The target is a plasmid stabilization protein from Alphaproteobacteria.

Target sequence: MPSVRYTRRARNDVDEIIEYIAHDNPSAAETFFHRLVGKFYDLAQSPLMGREHTEFGAEVRLLPFGNYIIFYRPETSGVIIVRVLHGARHLPAAFNSEG

Starting nanobody binder, numbered sequentially rather than by an antibody scheme: QVQLVESGGGVVQAGGSLRLSCAASGSDFRRVIKAWYRQAPGNVRRLVAAIGTARGRTNYEDSVRGRFTISRDNAENTVSLQMNSLKPEDTAIYYCNVREYELGPYSFGTSWGQGTQVTVSS

All structures and outcomes here are computed, not measured, with each effect judged by comparing predicted interfaces.

## Trial 1: S107V and T110R

Mutating S107V and T110R together in the binder's CDR3 is expected to reduce affinity. The original side chains only graze the target, S107 at F33 and T110 at E30. An arginine near that glutamate might seem a natural salt bridge partner, but the mutant cannot be placed with confidence, so neither mutation can be singled out. The starting sequence remains the working design.

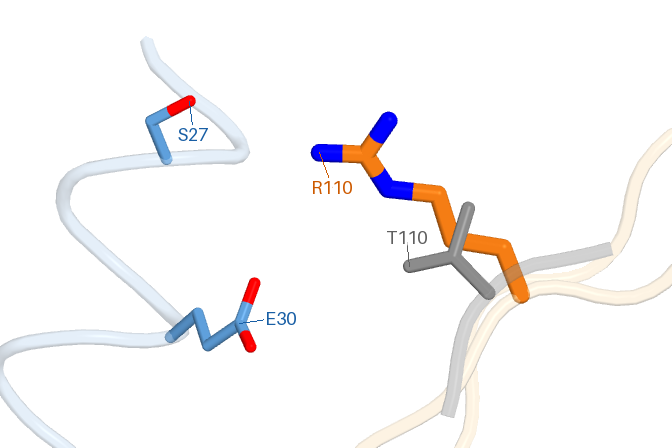
T110R beside target S27 and E30, with the old side chain in gray, the new one in orange and target residues in blue. The close-ups each come from a single predicted structure, whose polar contacts are dashed; some don't hold up in repeat predictions, and the text doesn't count them.

## Trial 2: F108S

F108S, also in CDR3, comes out behind in the prediction. The phenylalanine lies against target E30 and F33, covering a stretch of helix with a broad nonpolar face. Serine is too small and polar to do the same, which probably explains why no reliable binding pose emerges. F108 stays.

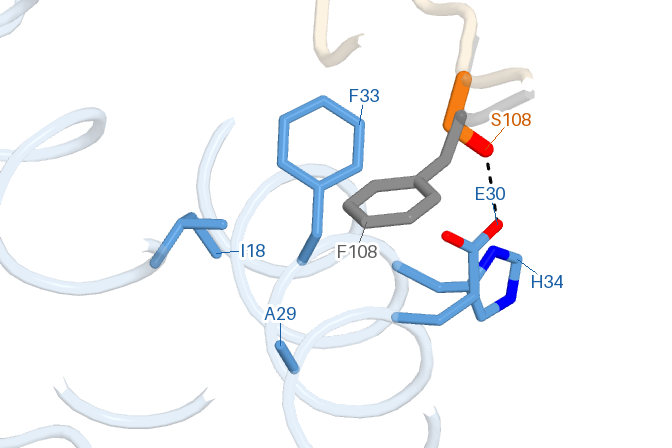
F108S with target I18, A29, E30, F33 and H34.

## Trial 3: Y101A

Replacing the CDR3 tyrosine with alanine, Y101A, gives a large predicted loss. Y101 does both polar and nonpolar work, hydrogen bonding to target D15 while resting against D15, I18 and F33. A methyl group offers neither the donor nor the surface, and the modelled complex becomes uncertain. This looks like an anchor position, and the mutation is dropped.

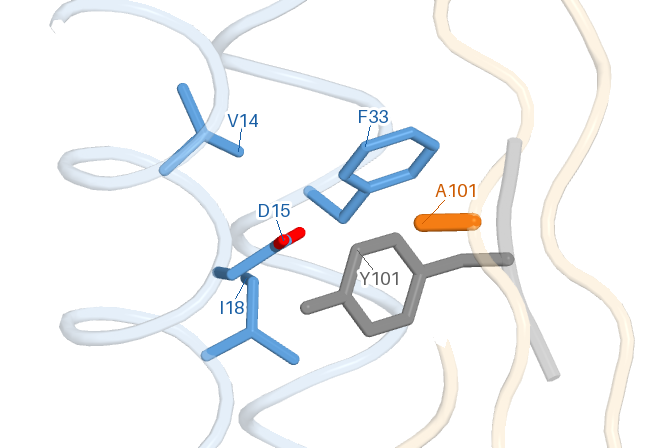
Y101A with target V14, D15, I18 and F33.

## Trial 4: A54I and R57L

The CDR2 pair A54I and R57L comes out ahead in the prediction. I54 keeps the alanine's backbone hydrogen bond to target E19 and adds contact with D15. Where R57 only brushed target E19 and H23, L57 sits against H23 and hydrogen bonds to E19 through its backbone.

The backbones of binder R55 and G56 now also bond to E19, and framework L47 reaches target P26. The aliphatic side chains seem to settle the loop around the glutamate, though their shares cannot be separated. Both enter the working design.

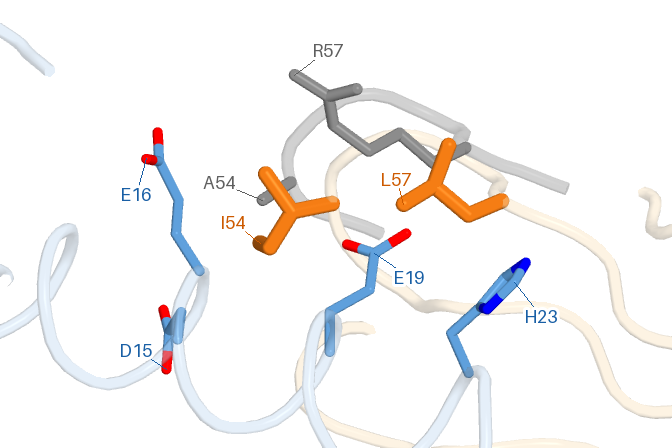
A54I and R57L with target D15, E16, E19 and H23.

## Trial 5: Y101W

Y101W is expected to enhance affinity. Tryptophan preserves the hydrogen bond to target D15 and the contacts with D15, I18 and F33, and it extends to E19. The indole plausibly suits this site because it offers more surface while still carrying a donor.

Nearby, binder I33 meets target H23, I54 leans on E19, and the T53 backbone bonds to E19. The backbone bonds from binder G56 and L57 disappear, as does the L47 contact with target P26. W101 is carried forward.

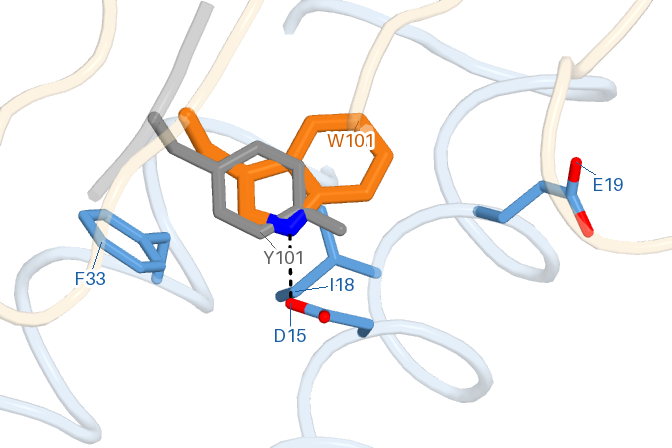
Y101W with target D15, I18, E19 and F33.

## Trial 6: Y106L

With Y106L in CDR3, the result is a predicted loss. In the working design, the tyrosine spans target F33, V37 and Y41, whereas leucine reaches only V37. Being hydrophobic is apparently not enough here, since the shorter side chain gives up both aromatic neighbours. Y106 is retained.

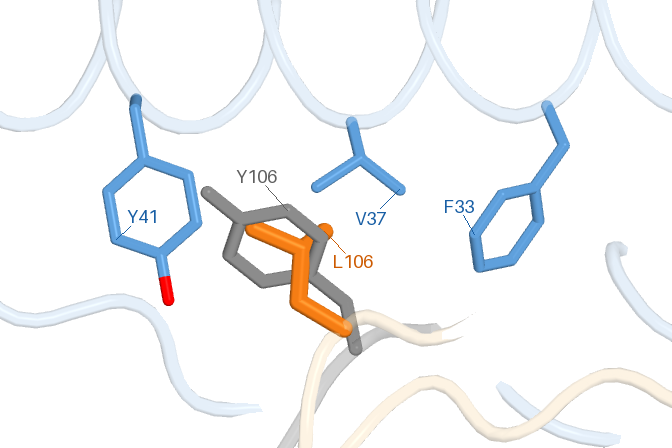
Y106L with target F33, V37 and Y41.

## Trial 7: L103Y

The CDR3 mutation L103Y comes out far behind in the prediction. Leucine nestles among target Y6, R11, V14 and F33. Tyrosine keeps those neighbours and adds hydrogen bonds to the D15 side chain and the backbone of R11 and D15. Elsewhere, binder L47 and T58 gain contacts, while I33 loses target H23 and W101 loses E19.

The contacts alone do not explain so large a drop. One possibility is that the bigger ring and its hydroxyl fit poorly in a largely nonpolar pocket. The working design keeps L103.

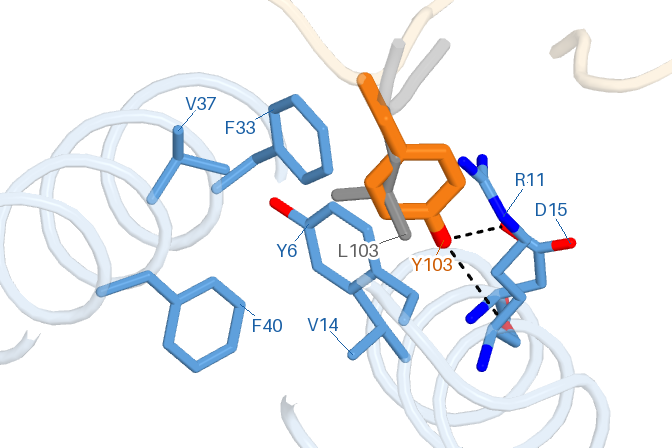
L103Y with target Y6, R11, V14, D15, F33, V37 and F40.

## Trial 8: L57T and F108R

Combining L57T in CDR2 with F108R in CDR3 is expected to reduce affinity sharply. Beforehand, L57 lies along target Y20 and H23, and F108 covers A29, E30 and F33. Afterwards, the binder has no dependable placement. Both mutations trade nonpolar surface for polar groups, and the outcome echoes F108S, but the blame cannot be divided. Neither is kept.

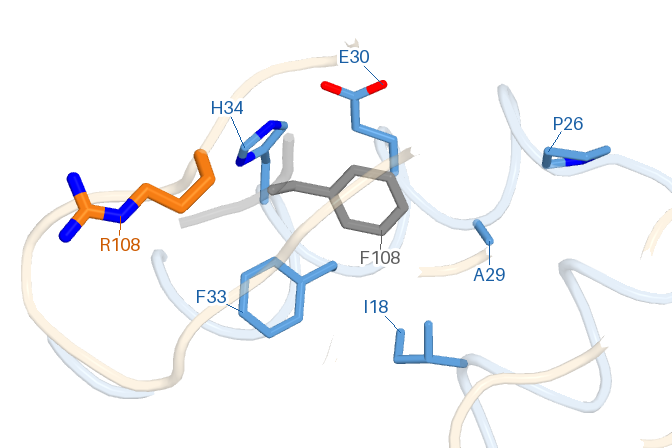
F108R with target I18, P26, A29, E30, F33 and H34.

## Trial 9: G104D

G104D in CDR3 yields a predicted gain. The glycine makes only glancing contact with target R11, whereas aspartate forms a salt bridge with it, right beside the pocket holding binder L103. That charge pairing is the likeliest source of the gain.

CDR2 also draws closer: I54 touches target E16, L57 touches E19, and the G56 backbone regains its bond to E19. D104 joins the working design.

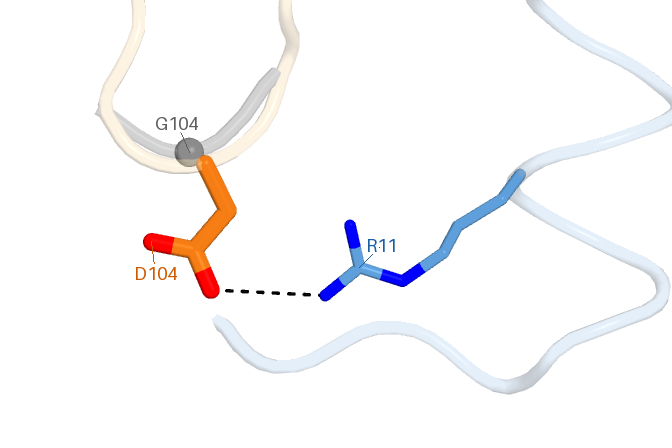
G104D with target R11.

## Trial 10: Y106G and F108I

Together, Y106G and F108I come out behind in the prediction. Y106 now rests on target F33, H34 and V37 and hydrogen bonds to H34, while glycine leaves only faint contact with F33 and V37. I108 holds on to target E30 and F33 but exchanges A29 for H34, and binder I54 slips off E16.

Removing the tyrosine ring is a plausible cause, given Y106L, although the isoleucine may contribute. Both aromatic residues stay.

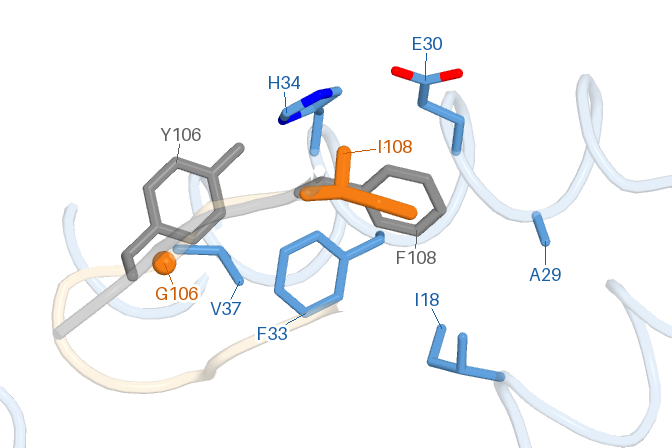
Y106G and F108I with target I18, A29, E30, F33, H34 and V37.

## Trial 11: T53R

T53R in CDR2 produces a large predicted loss. Both residues bond to target E19 through the backbone, and the arginine adds no salt bridge. Around it, binder I54 and R55 lose their packing against target E16 and G56 loses its bond to E19, although T58 gains a backbone bond to H23.

The long side chain may disturb a loop shape that the compact threonine supports. T53 remains.

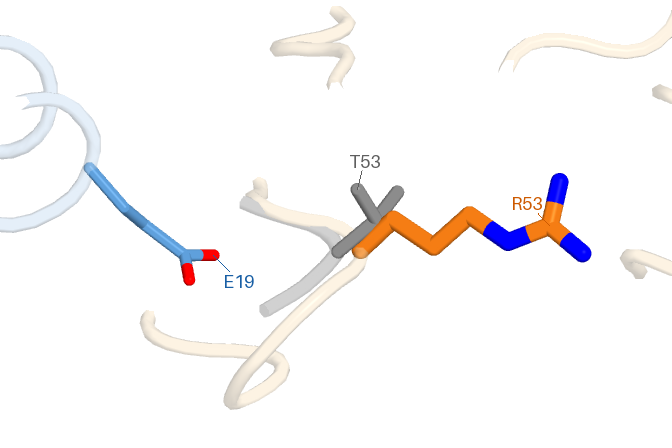
T53R with target E19.

## Trial 12: W101H and L103M

The CDR3 mutations W101H and L103M are expected to reduce affinity substantially. Histidine still hydrogen bonds to target D15 and touches F33, but it loses the packing against D15, I18 and E19. Methionine keeps the same neighbours as leucine. In CDR2, R55 gains a salt bridge to target E16, while I54 and L57 shed contacts.

The smaller ring at 101 is the more obvious suspect, suggesting that the hydrogen bond needs bulk behind it, but M103 is not tested alone. Both are discarded.

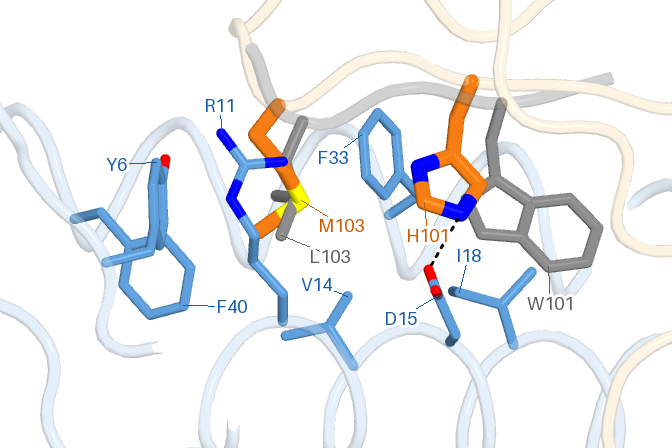
W101H and L103M with target Y6, R11, V14, D15, I18, F33 and F40.

## Trial 13: K34S

K34S, in CDR1, comes out ahead in the prediction. Neither lysine nor serine makes persistent contact with the target, so the effect is presumably indirect. Binder A50 now meets target H23 and R55 forms its salt bridge with E16, while binder I33 loses touch with E19. A smaller residue may let the neighbouring loops settle differently, but the contacts do not establish a mechanism. S34 goes into the working design.

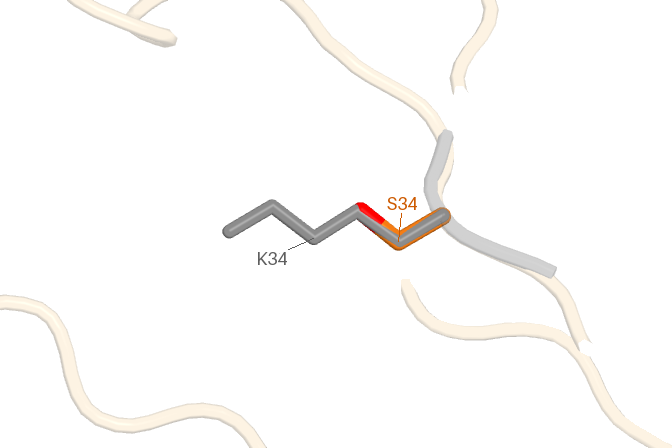
K34S, with no target residue close enough to be drawn.

## Trial 14: R55Y and L57V

Changing CDR2 with R55Y and L57V brings a large predicted loss. Tyrosine lies against target E16 and E19 and keeps the backbone bond to E19, but it cannot replace arginine's salt bridge to E16. Valine reaches only H23, where leucine also covers E19 and Y20.

Binder I33 and A50 lose target H23 and I54 loses E16, against a new T58 backbone bond to H23. Lost charge pairing and shorter reach could both matter, and neither mutation is adopted.

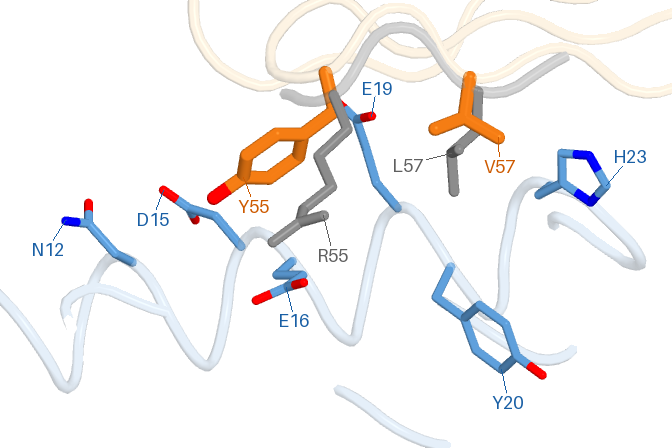
R55Y and L57V with target N12, D15, E16, E19, Y20 and H23.

## Trial 15: L57T

On its own, L57T is expected to reduce affinity. Threonine makes a backbone hydrogen bond to target H23 but gives up leucine's packing across E19, Y20 and H23. Binder N59 gains a hydrogen bond to target D24, and I33 shifts from H23 to E19, while A50 loses H23 and G56 loses E19.

The new polar contacts apparently do not make up for the lost nonpolar cover, so L57 stays.

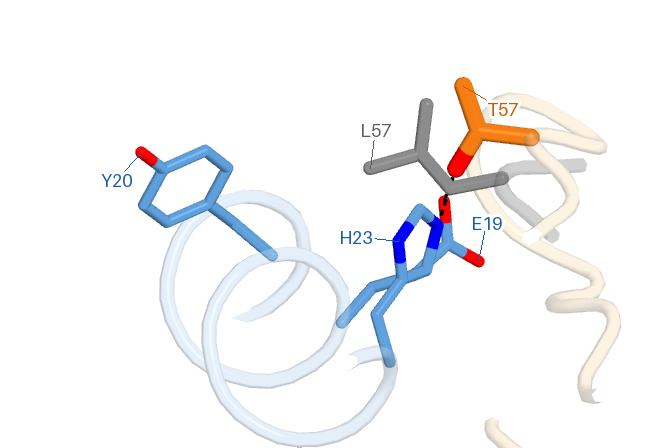
L57T with target E19, Y20 and H23.

## Trial 16: A50G and I54P

The CDR2 pair A50G and I54P comes out behind in the prediction. Glycine loses the alanine's contact with target H23. Proline still touches target D15, E16 and E19, but it has no amide hydrogen to donate, and the backbone bond to E19 is gone.

Binder L57 and T58 gain backbone bonds, yet R55 loses its salt bridge to target E16 and L57 loses Y20. Either mutation could be responsible, and the working design is unchanged.

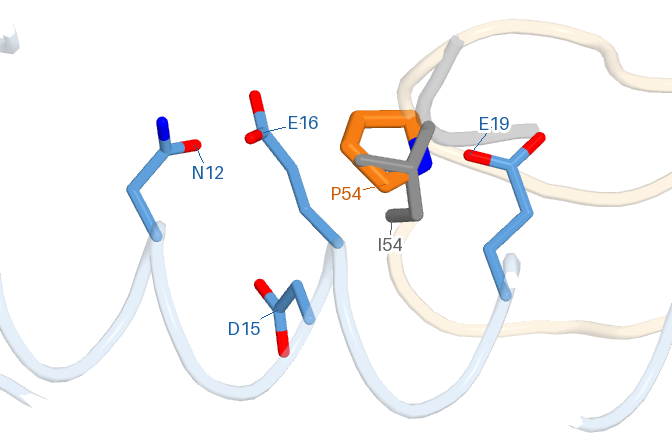
I54P with target N12, D15, E16 and E19.

## What this target wants from a binder

The best design is the one reached in trial 13, carrying K34S, A54I, R57L, Y101W and G104D. It comes out far ahead of the start in the prediction, with a confidently modelled interface.

Final sequence: QVQLVESGGGVVQAGGSLRLSCAASGSDFRRVISAWYRQAPGNVRRLVAAIGTIRGLTNYEDSVRGRFTISRDNAENTVSLQMNSLKPEDTAIYYCNVREWELDPYSFGTSWGQGTQVTVSS

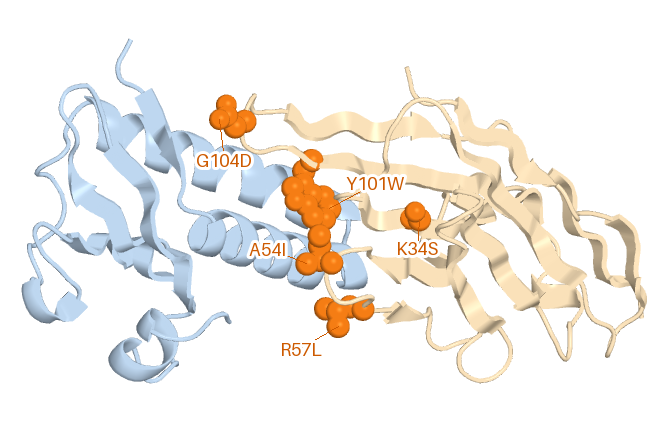
The final complex, with the target in pale blue, the binder in pale orange and side chains that differ from the start as orange spheres.

The predictions favor a CDR3 that covers the helical surface around target F33 with large, well-fitted side chains. Binder position 101 does best with tryptophan, which combines a donor for target D15 with broad contact over I18, E19 and F33. Leucine suits 103, among target Y6, R11, V14 and F33, with an acidic residue at 104 to pair with R11. The aromatics Y106 and F108 are worth keeping over the target's A29 to V37 stretch.

In CDR2, the predictions favor a loop that presents its backbone to target E19. That means a compact threonine at 53, isoleucine at 54, arginine at 55 facing target E16, and leucine at 57 reaching Y20 and H23. Away from direct contact, serine is preferred to lysine at binder position 34.

The changes to avoid are shrinking the CDR3 aromatics, putting tyrosine at 103, shortening L57, and introducing arginine merely because a glutamate is near. Extra hydrogen bonds do not guarantee a predicted gain, and the favored mutations at the interface preserve the main existing contacts while adding surface or a well-placed charge.